The target is a HicB family antitoxin of a type II toxin-antitoxin system from Gemmatimonadota, possibly one domain of it: MIEYRGYTGIFEYDEEYEFFSGHIIDTRDGINFEGRTVAELKESMRHAVDDYLEFCEEKGRESPGCG

The starting design is a 94-residue minibinder: SRKLRRLQQTWIDLNGVRLRVVVRLPIDLRHMPTKQSNRFQTLIGMIADGQAVDAKDMRELAVSYIDDLIKYSDSEEDKRIAREAKRLVEEILN

The two are predicted to dock like this:
Amino acid sequence: MIEYRGYTGIFEYDEEYEFFSGHIIDTRDGINFEGRTVAELKESMRHAVDDYLEFCEEKGRESPGCG
Amino acid sequence: SRKLRRLQQTWIDLNGVRLRVVVRLPIDLRHMPTKQSNRFQTLIGMIADGQAVDAKDMRELAVSYIDDLIKYSDSEEDKRIAREAKRLVEEILN
Repeated sequence: MIEYRGYTGIFEYDEEYEFFSGHIIDTRDGINFEGRTVAELKESMRHAVDDYLEFCEEKGRESPGCG
Repeated sequence: SRKLRRLQQTWIDLNGVRLRVVVRLPIDLRHMPTKQSNRFQTLIGMIADGQAVDAKDMRELAVSYIDDLIKYSDSEEDKRIAREAKRLVEEILN
């Protein structure tokens, strides 16, 4: 599990394709992230959360998914 | 499950026009650019919560989503279907 800006992400490693994939567990909106290394995975999560919050503000999302 | 896939039919109310957006491609979301998929799903969540969504925003994301399907698909039949869907989206949401 990893946390960023109050969001919690979980992830799995796909041995066949050799990459991590994950998603945010405390939003109703689908927020996914991925990476080939743990460092890349964490960076991808930070970008996904930042982009989600930026997009919500831009489009006026009144309930940003933290439920 | 090692990776969640969300393949959903959705009803979209775009500025008083009810449209059935059907993404029938049984595609693995691992092949889709994550940023575009995340933004599209956020717009769907806004509609589900009763928030207005600009038809132009839905069109731009839908077209971008279909373009990525064409780029990443291994199947020429899937690419043909995706190109046809793109044309229809552009006509309906224009």

The target's site combines strands carrying Phe19, Ile31, Asn32 and Glu34, a helix carrying Asp51, Tyr52, Phe55 and Lys59, and loops carrying Arg28, Gly30 and Arg61. The binder meets it mainly through helix 2. The structures and binding effects described here, however plausible, are computed and have not been measured. Each design mutates the baseline, the best binder so far, beginning with the starting design.

## Design 1

For binding to the target, Asn38 to Phe, Gln41 to Lys and Met46 to Tyr are together predicted to be harmful. In the baseline, these helix 2 residues touch target Ile31, Gly30 and Lys59/Arg61, respectively. The variant cannot be placed reliably, but phenylalanine would forfeit Asn38's hydrogen bond to the target's Asn32 backbone.

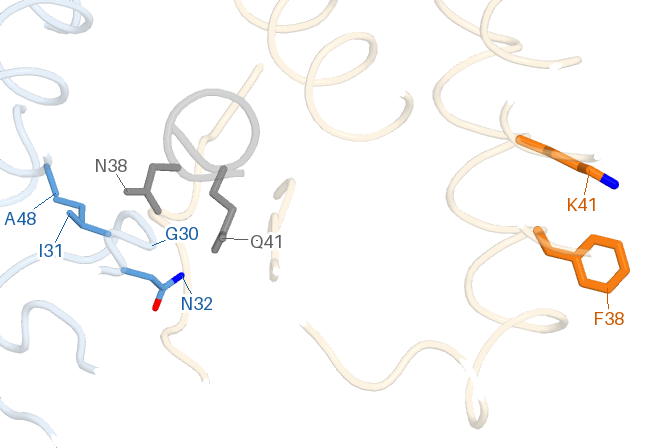
Asn38 to Phe and Gln41 to Lys on the baseline pose near target Gly30, Ile31 and Asn32, with old side chains gray, new ones orange and target residues blue. Each close-up shows one of several predicted models, with close polar atoms joined by dashes; the text follows the consensus of the predictions, so the two can differ.

## Design 2

With Arg2 to Glu, Arg30 to Gln and Gln41 to Gly, predicted affinity stays about level. The pose shifts, position 2 in helix 1 loses its salt bridge to target Glu16, and position 30 leaves target Tyr17 and Phe19. Gly41 only grazes target Asp29. The lost contacts seem dispensable.

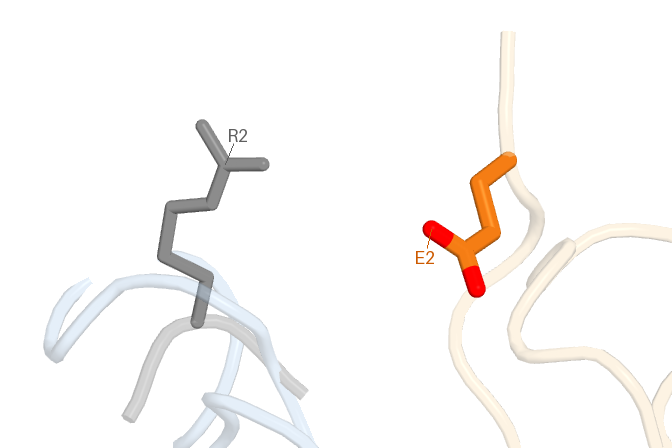
Arg2 to Glu, with the old binder overlaid on the new pose and no target residue close enough to draw.

## Design 3

Due to Asp28 to Pro, His31 to Arg and Ala85 to Gly, the modelled interaction is reinforced, and this becomes the baseline. None of the old residues holds a steady target contact, whereas Pro28 in helix 2 rests against target Tyr17. Proline's nonpolar ring plausibly suits that aromatic neighbor, though its contribution is not isolated.

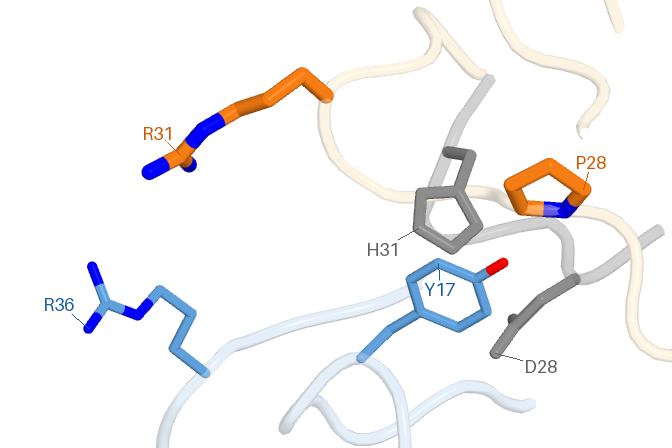
Asp28 to Pro and His31 to Arg near target Tyr17 and Arg36, with the old binder overlaid on the new pose.

## Design 4

Arg30 to Asn with Asn38 to Met is predicted to be very harmful to binding, and the pose is uncertain. Baseline Arg30 only brushes the target, so suspicion falls on position 38, where methionine cannot replace the amide's hydrogen bond to the target backbone.

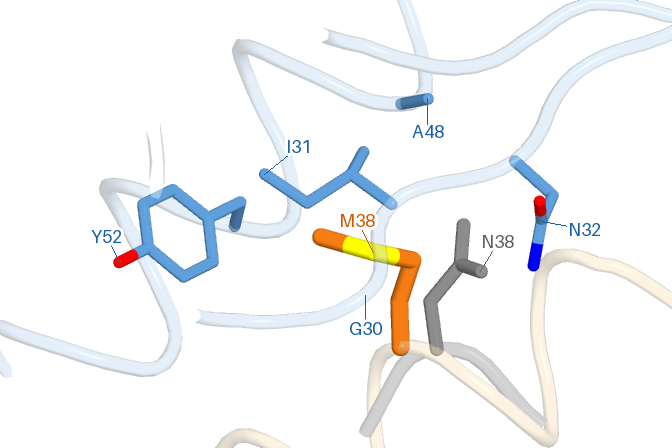
Asn38 to Met on the baseline pose, near target Ile31, Asn32 and Ala48.

## Design 5

Lys35 to Arg, Arg39 to Lys and Gln41 to Val bring no real departure from the baseline's predicted affinity. Arg35 keeps the salt bridge to target Asp51, while Lys39 loses its own but stays against target Phe55. Val41 still touches target Gly30. New packing by the binder's Thr34 and Thr42 may offset the missing bridge.

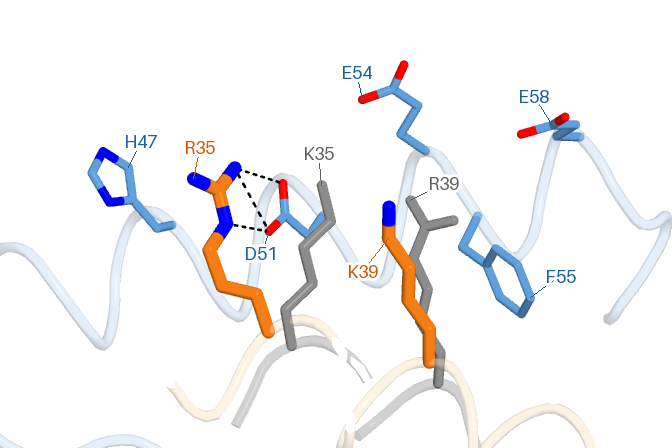
Arg39 to Lys and Lys35 to Arg near target Asp51 and Phe55.

## Design 6

Lys35 to Arg, Gly45 to Val and Asp49 to Glu undermine the predicted interaction, leaving no dependable pose. Baseline Gly45 lies close to target Asp29 and Arg61, and Asp49 bridges target Arg28 and Arg61. Since charges are preserved, extra bulk at this end of helix 2 may be the problem.

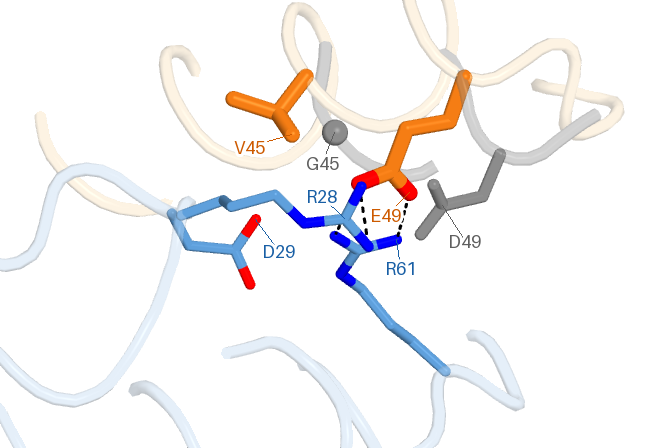
Asp49 to Glu and Gly45 to Val near target Arg28, Asp29 and Arg61.

## Design 7

For binding, Leu29 to Phe, Gln41 to Arg and Gly45 to Ala are predicted to be inconsequential. Ala45 settles against target Asp29, and Arg41 keeps the contact with target Gly30. However, position 29 leaves target Phe19 and the binder's Thr42 leaves target Tyr52, so gains and losses may cancel.

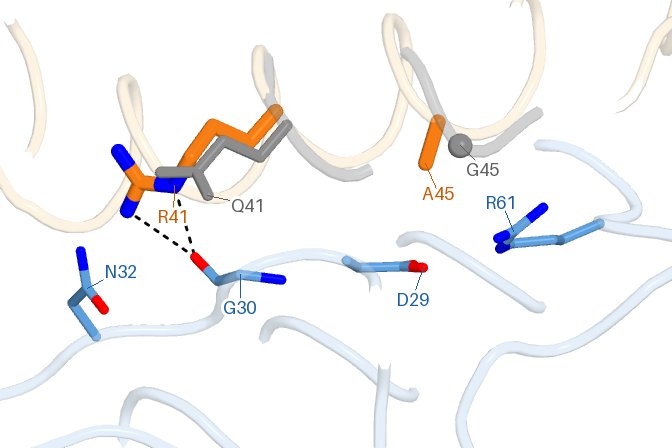
Gln41 to Arg and Gly45 to Ala near target Asp29, Gly30 and Arg61.

## Design 8

Predicted affinity falls far below the baseline with Leu29 to Met, Arg30 to Ile and Asp49 to Leu. The binding position is unresolved. Leu29's packing against target Phe19 could change, but the clearer liability is Leu49, which cannot form aspartate's salt bridges to two target arginines.

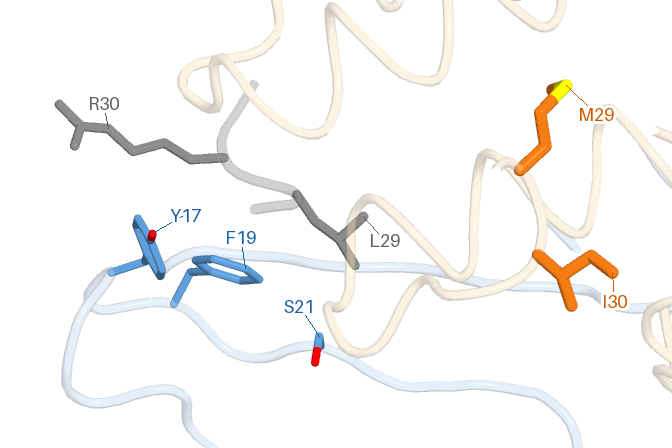
Arg30 to Ile and Leu29 to Met on the baseline pose, near target Tyr17 and Phe19.

## Design 9

Due to Arg39 to Lys, Leu43 to Arg and Asp49 to Gln, the modelled interaction is severely undermined, with no trustworthy pose. Lys39 was tolerated in design 5, which points toward the others. Arg43 puts a charge where leucine covers target Phe55, and Gln49 removes the charge facing target Arg28 and Arg61.

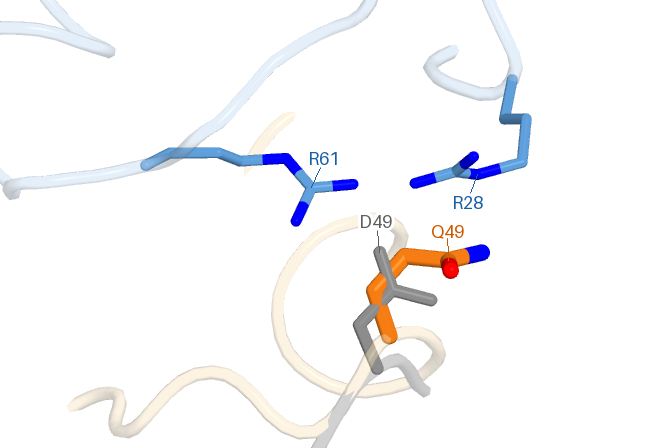
Asp49 to Gln on the baseline pose, near target Arg28 and Arg61.

## Design 10

Lys35 to Arg, Leu43 to Glu and Asp57 to Ile are predicted to harm binding, and the complex is poorly defined. Glutamate is probably a poor substitute for leucine against target Phe55. Isoleucine also cannot keep the salt bridge from helix 3 to target Lys59.

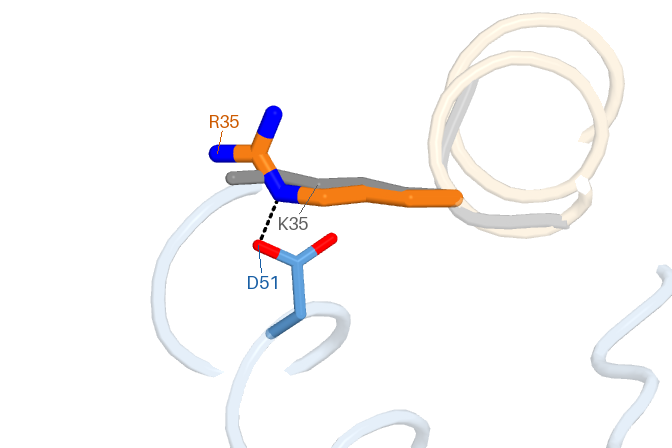
Lys35 to Arg beside target Asp51.

## Design 11

Arg30 to Gln with Gln51 to Tyr gives a decline in predicted affinity and an unreliable pose. Baseline Arg30 makes little contact, whereas Gln51, in a binder loop, hydrogen-bonds to target Arg61 and the Gly60 backbone. A rigid ring may be unable to reproduce that arrangement.

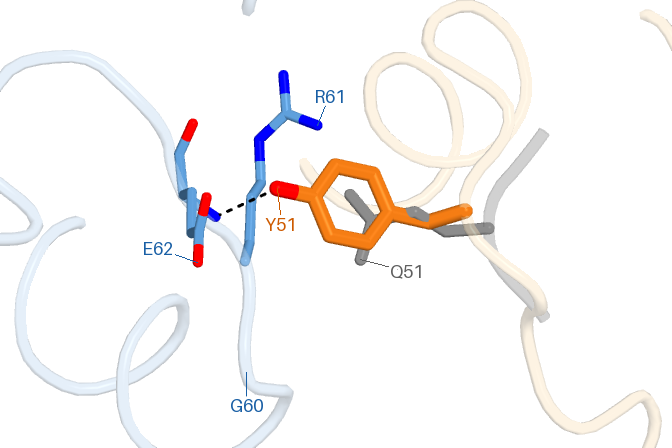
Gln51 to Tyr near target Gly60, Arg61 and Glu62.

## Design 12

With Leu29 to Ile and Asn38 to Trp, the predicted interaction is badly weakened and no clear pose emerges. Isoleucine reshapes the side chain that meets target Phe19. Tryptophan seems more disruptive, adding a large ring where a small amide fits against target Ile31 and the Asn32 backbone.

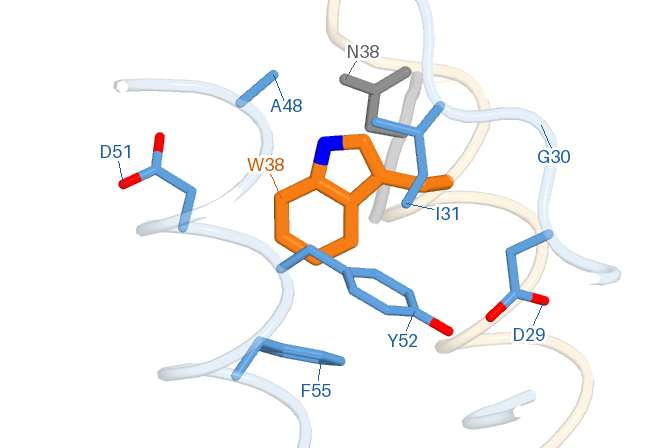
Asn38 to Trp among target Gly30, Ile31, Ala48 and Tyr52.

## Design 13

For binding, Thr34 to Tyr and Arg39 to Phe are predicted to be strongly harmful, with the placement in doubt. Baseline Thr34 lightly touches target Asn32 and Glu34, where tyrosine may not fit. Phenylalanine cannot match Arg39's double role of covering target Phe55 and pairing with Asp51.

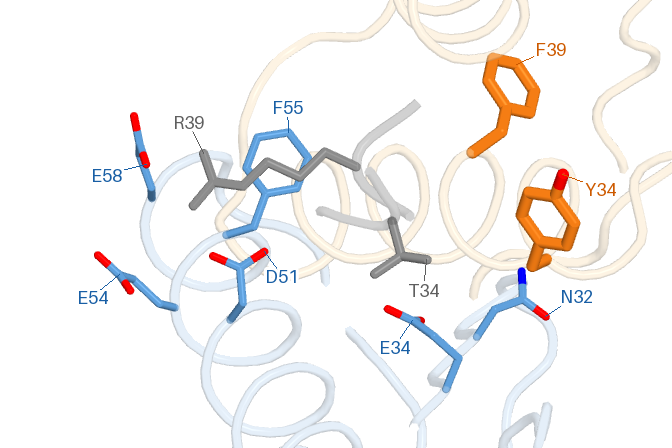
Arg39 to Phe and Thr34 to Tyr on the baseline pose, near target Asn32, Glu34, Asp51 and Phe55.

## Design 14

Arg39 to Ala, Gln51 to Glu and Leu61 to Gly cause a steep predicted decline, without a settled pose. Both Arg39 and helix 3's Leu61 lie against target Phe55, so shrinking them probably uncovers that ring. Glu51 also lacks glutamine's side-chain hydrogen-bond donor.

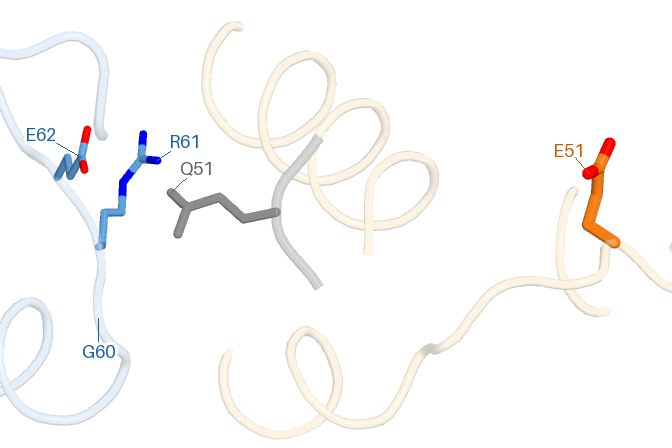
Gln51 to Glu on the baseline pose, near target Gly60, Arg61 and Glu62.

## Design 15

Due to Lys35 to Arg and Asp57 to Glu, the predicted interaction is reinforced, giving a new baseline. Both keep their salt bridges, to target Asp51 and Lys59 respectively. As the pose shifts, the binder's Leu29 reaches target Tyr17, while contacts with target Tyr52 and the Gly60 backbone lapse. Longer side chains may pair more comfortably, but the contacts do not clearly explain the gain.

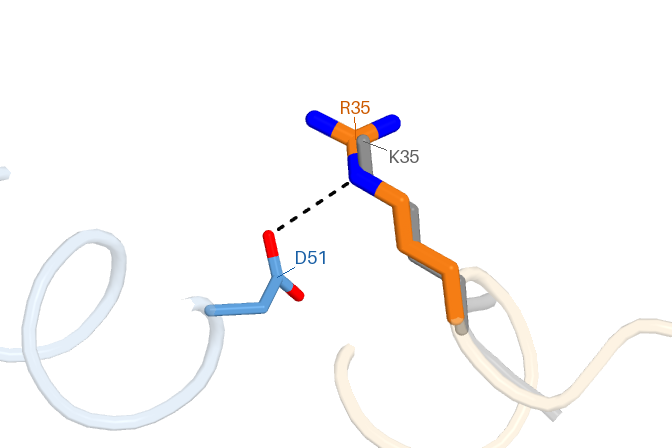
Lys35 to Arg next to target Asp51.

## Design 16

Arg2 to Thr with Thr42 to His is predicted to be very damaging to binding, and the variant cannot be positioned with confidence. Baseline Arg2 has no lasting target contact. Thr42 sits against target Phe55, where a bulkier histidine probably causes crowding.

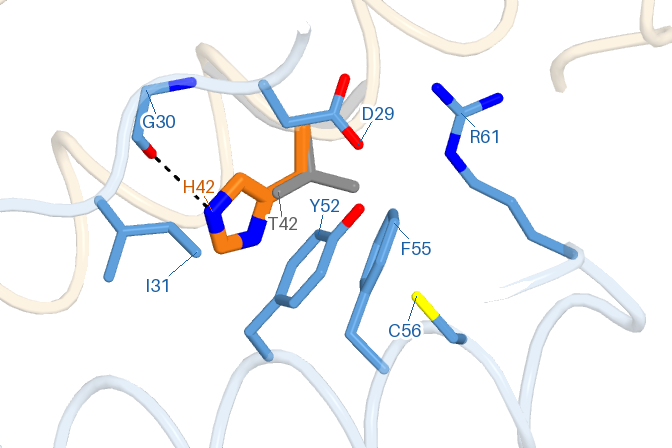
Thr42 to His among target Ile31, Tyr52 and Phe55.

## Design 17

Predicted affinity drops sharply with Pro28 to Phe and Gln51 to Asn, and the pose is doubtful. In this baseline, Pro28 touches target Phe19 and Gln51 hydrogen-bonds to the target's Lys59 backbone. Phenylalanine may be too large for the first contact, or asparagine too short for the second.

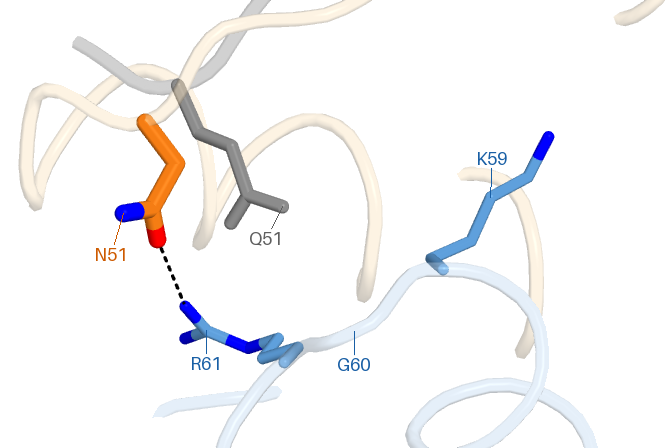
Gln51 to Asn near target Lys59, Gly60 and Arg61.

## Design 18

With Arg30 to Gln, Gln41 to Gly and Ser64 to Thr, the modelled interaction is greatly reinforced, and the baseline moves to this design. Gln30 skims target Phe19, Glu34 and Arg36, Gly41 gives up the contact with target Gly30, and position 64 in helix 3 still has no steady contact.

The likelier explanation is a shifted pose that engages helix 1. The binder's Asn15 hydrogen-bonds to target Asn32, Arg18 pairs with target Glu34, and Val23 meets target Phe19, although Leu29 leaves target Tyr17. Gln30 and Gly41 also appeared in design 2 without a net gain, so context seems to matter.

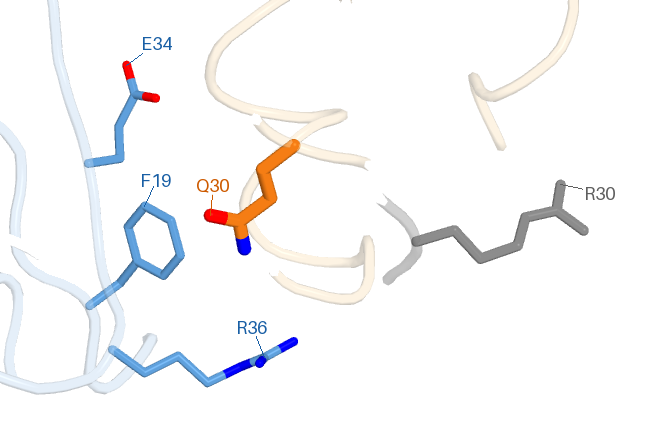
Arg30 to Gln near target Phe19, Glu34 and Arg36, with the old binder overlaid on the new pose.

## Design 19

For binding, Leu43 to Met and Glu57 to Ile are predicted to be strongly harmful. Met43 still touches target Phe55, but Ile57 loses the salt bridge to target Lys59. The pose shifts, and the binder's Leu25, Ile27 and Arg31 lose contacts with target Arg36, Glu40 and His47, respectively. The bridge may help hold the whole binder in place.

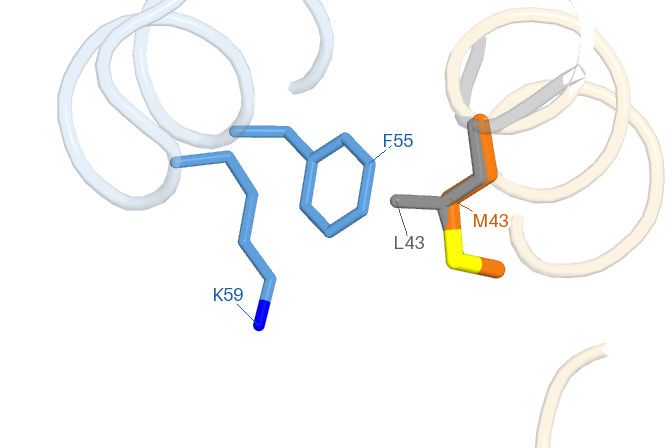
Leu43 to Met near target Phe55 and Lys59.

## The resulting binder

The best overall is design 18, predicted to bind far better than the start, with a confidently modelled interface: SRKLRRLQQTWIDLNGVRLRVVVRLPIPLQRMPTRQSNRFGTLIGMIADGQAVDAKEMRELAVTYIDDLIKYSDSEEDKRIAREGKRLVEEILN

It carries Pro28, Gln30, Arg31, Arg35, Gly41, Glu57, Thr64 and Gly85.

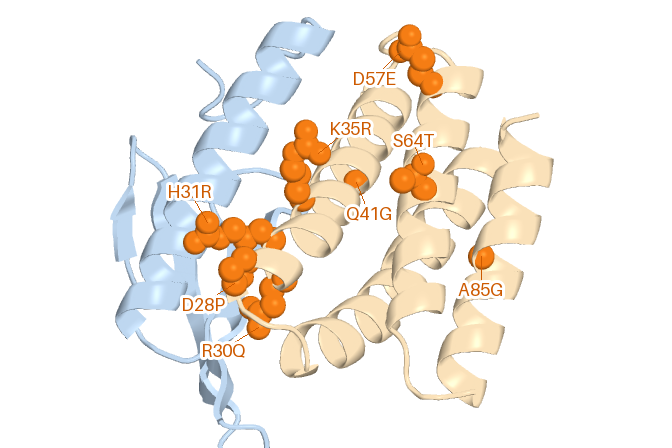
The whole final complex, with the target pale blue, the binder pale orange and side chains that differ from the start as orange spheres.

Because mutations came in groups, individual preferences are inferences. The predictions favor charges that complement the target: binder Arg35 and Arg39 at target Asp51, Asp49 at target Arg28 and Arg61, and an acidic residue at 57 for target Lys59. They favor covering target Phe55 with compact Thr42, nonpolar Leu43 and Arg39, and keeping the amides of Asn38 and Gln51 for hydrogen bonds to the target's Asn32 backbone and Arg61.

The favored pose also brings helix 1's Asn15, Arg18 and Val23 onto the target's strands, and Arg31 to target Glu43 and His47. Position 41 accepts varied side chains. The predictions argue against bulky replacements at 34, 38 and 42, charges at 43, loss of the acids at 49 and 57, and stripping side chains away from target Phe55.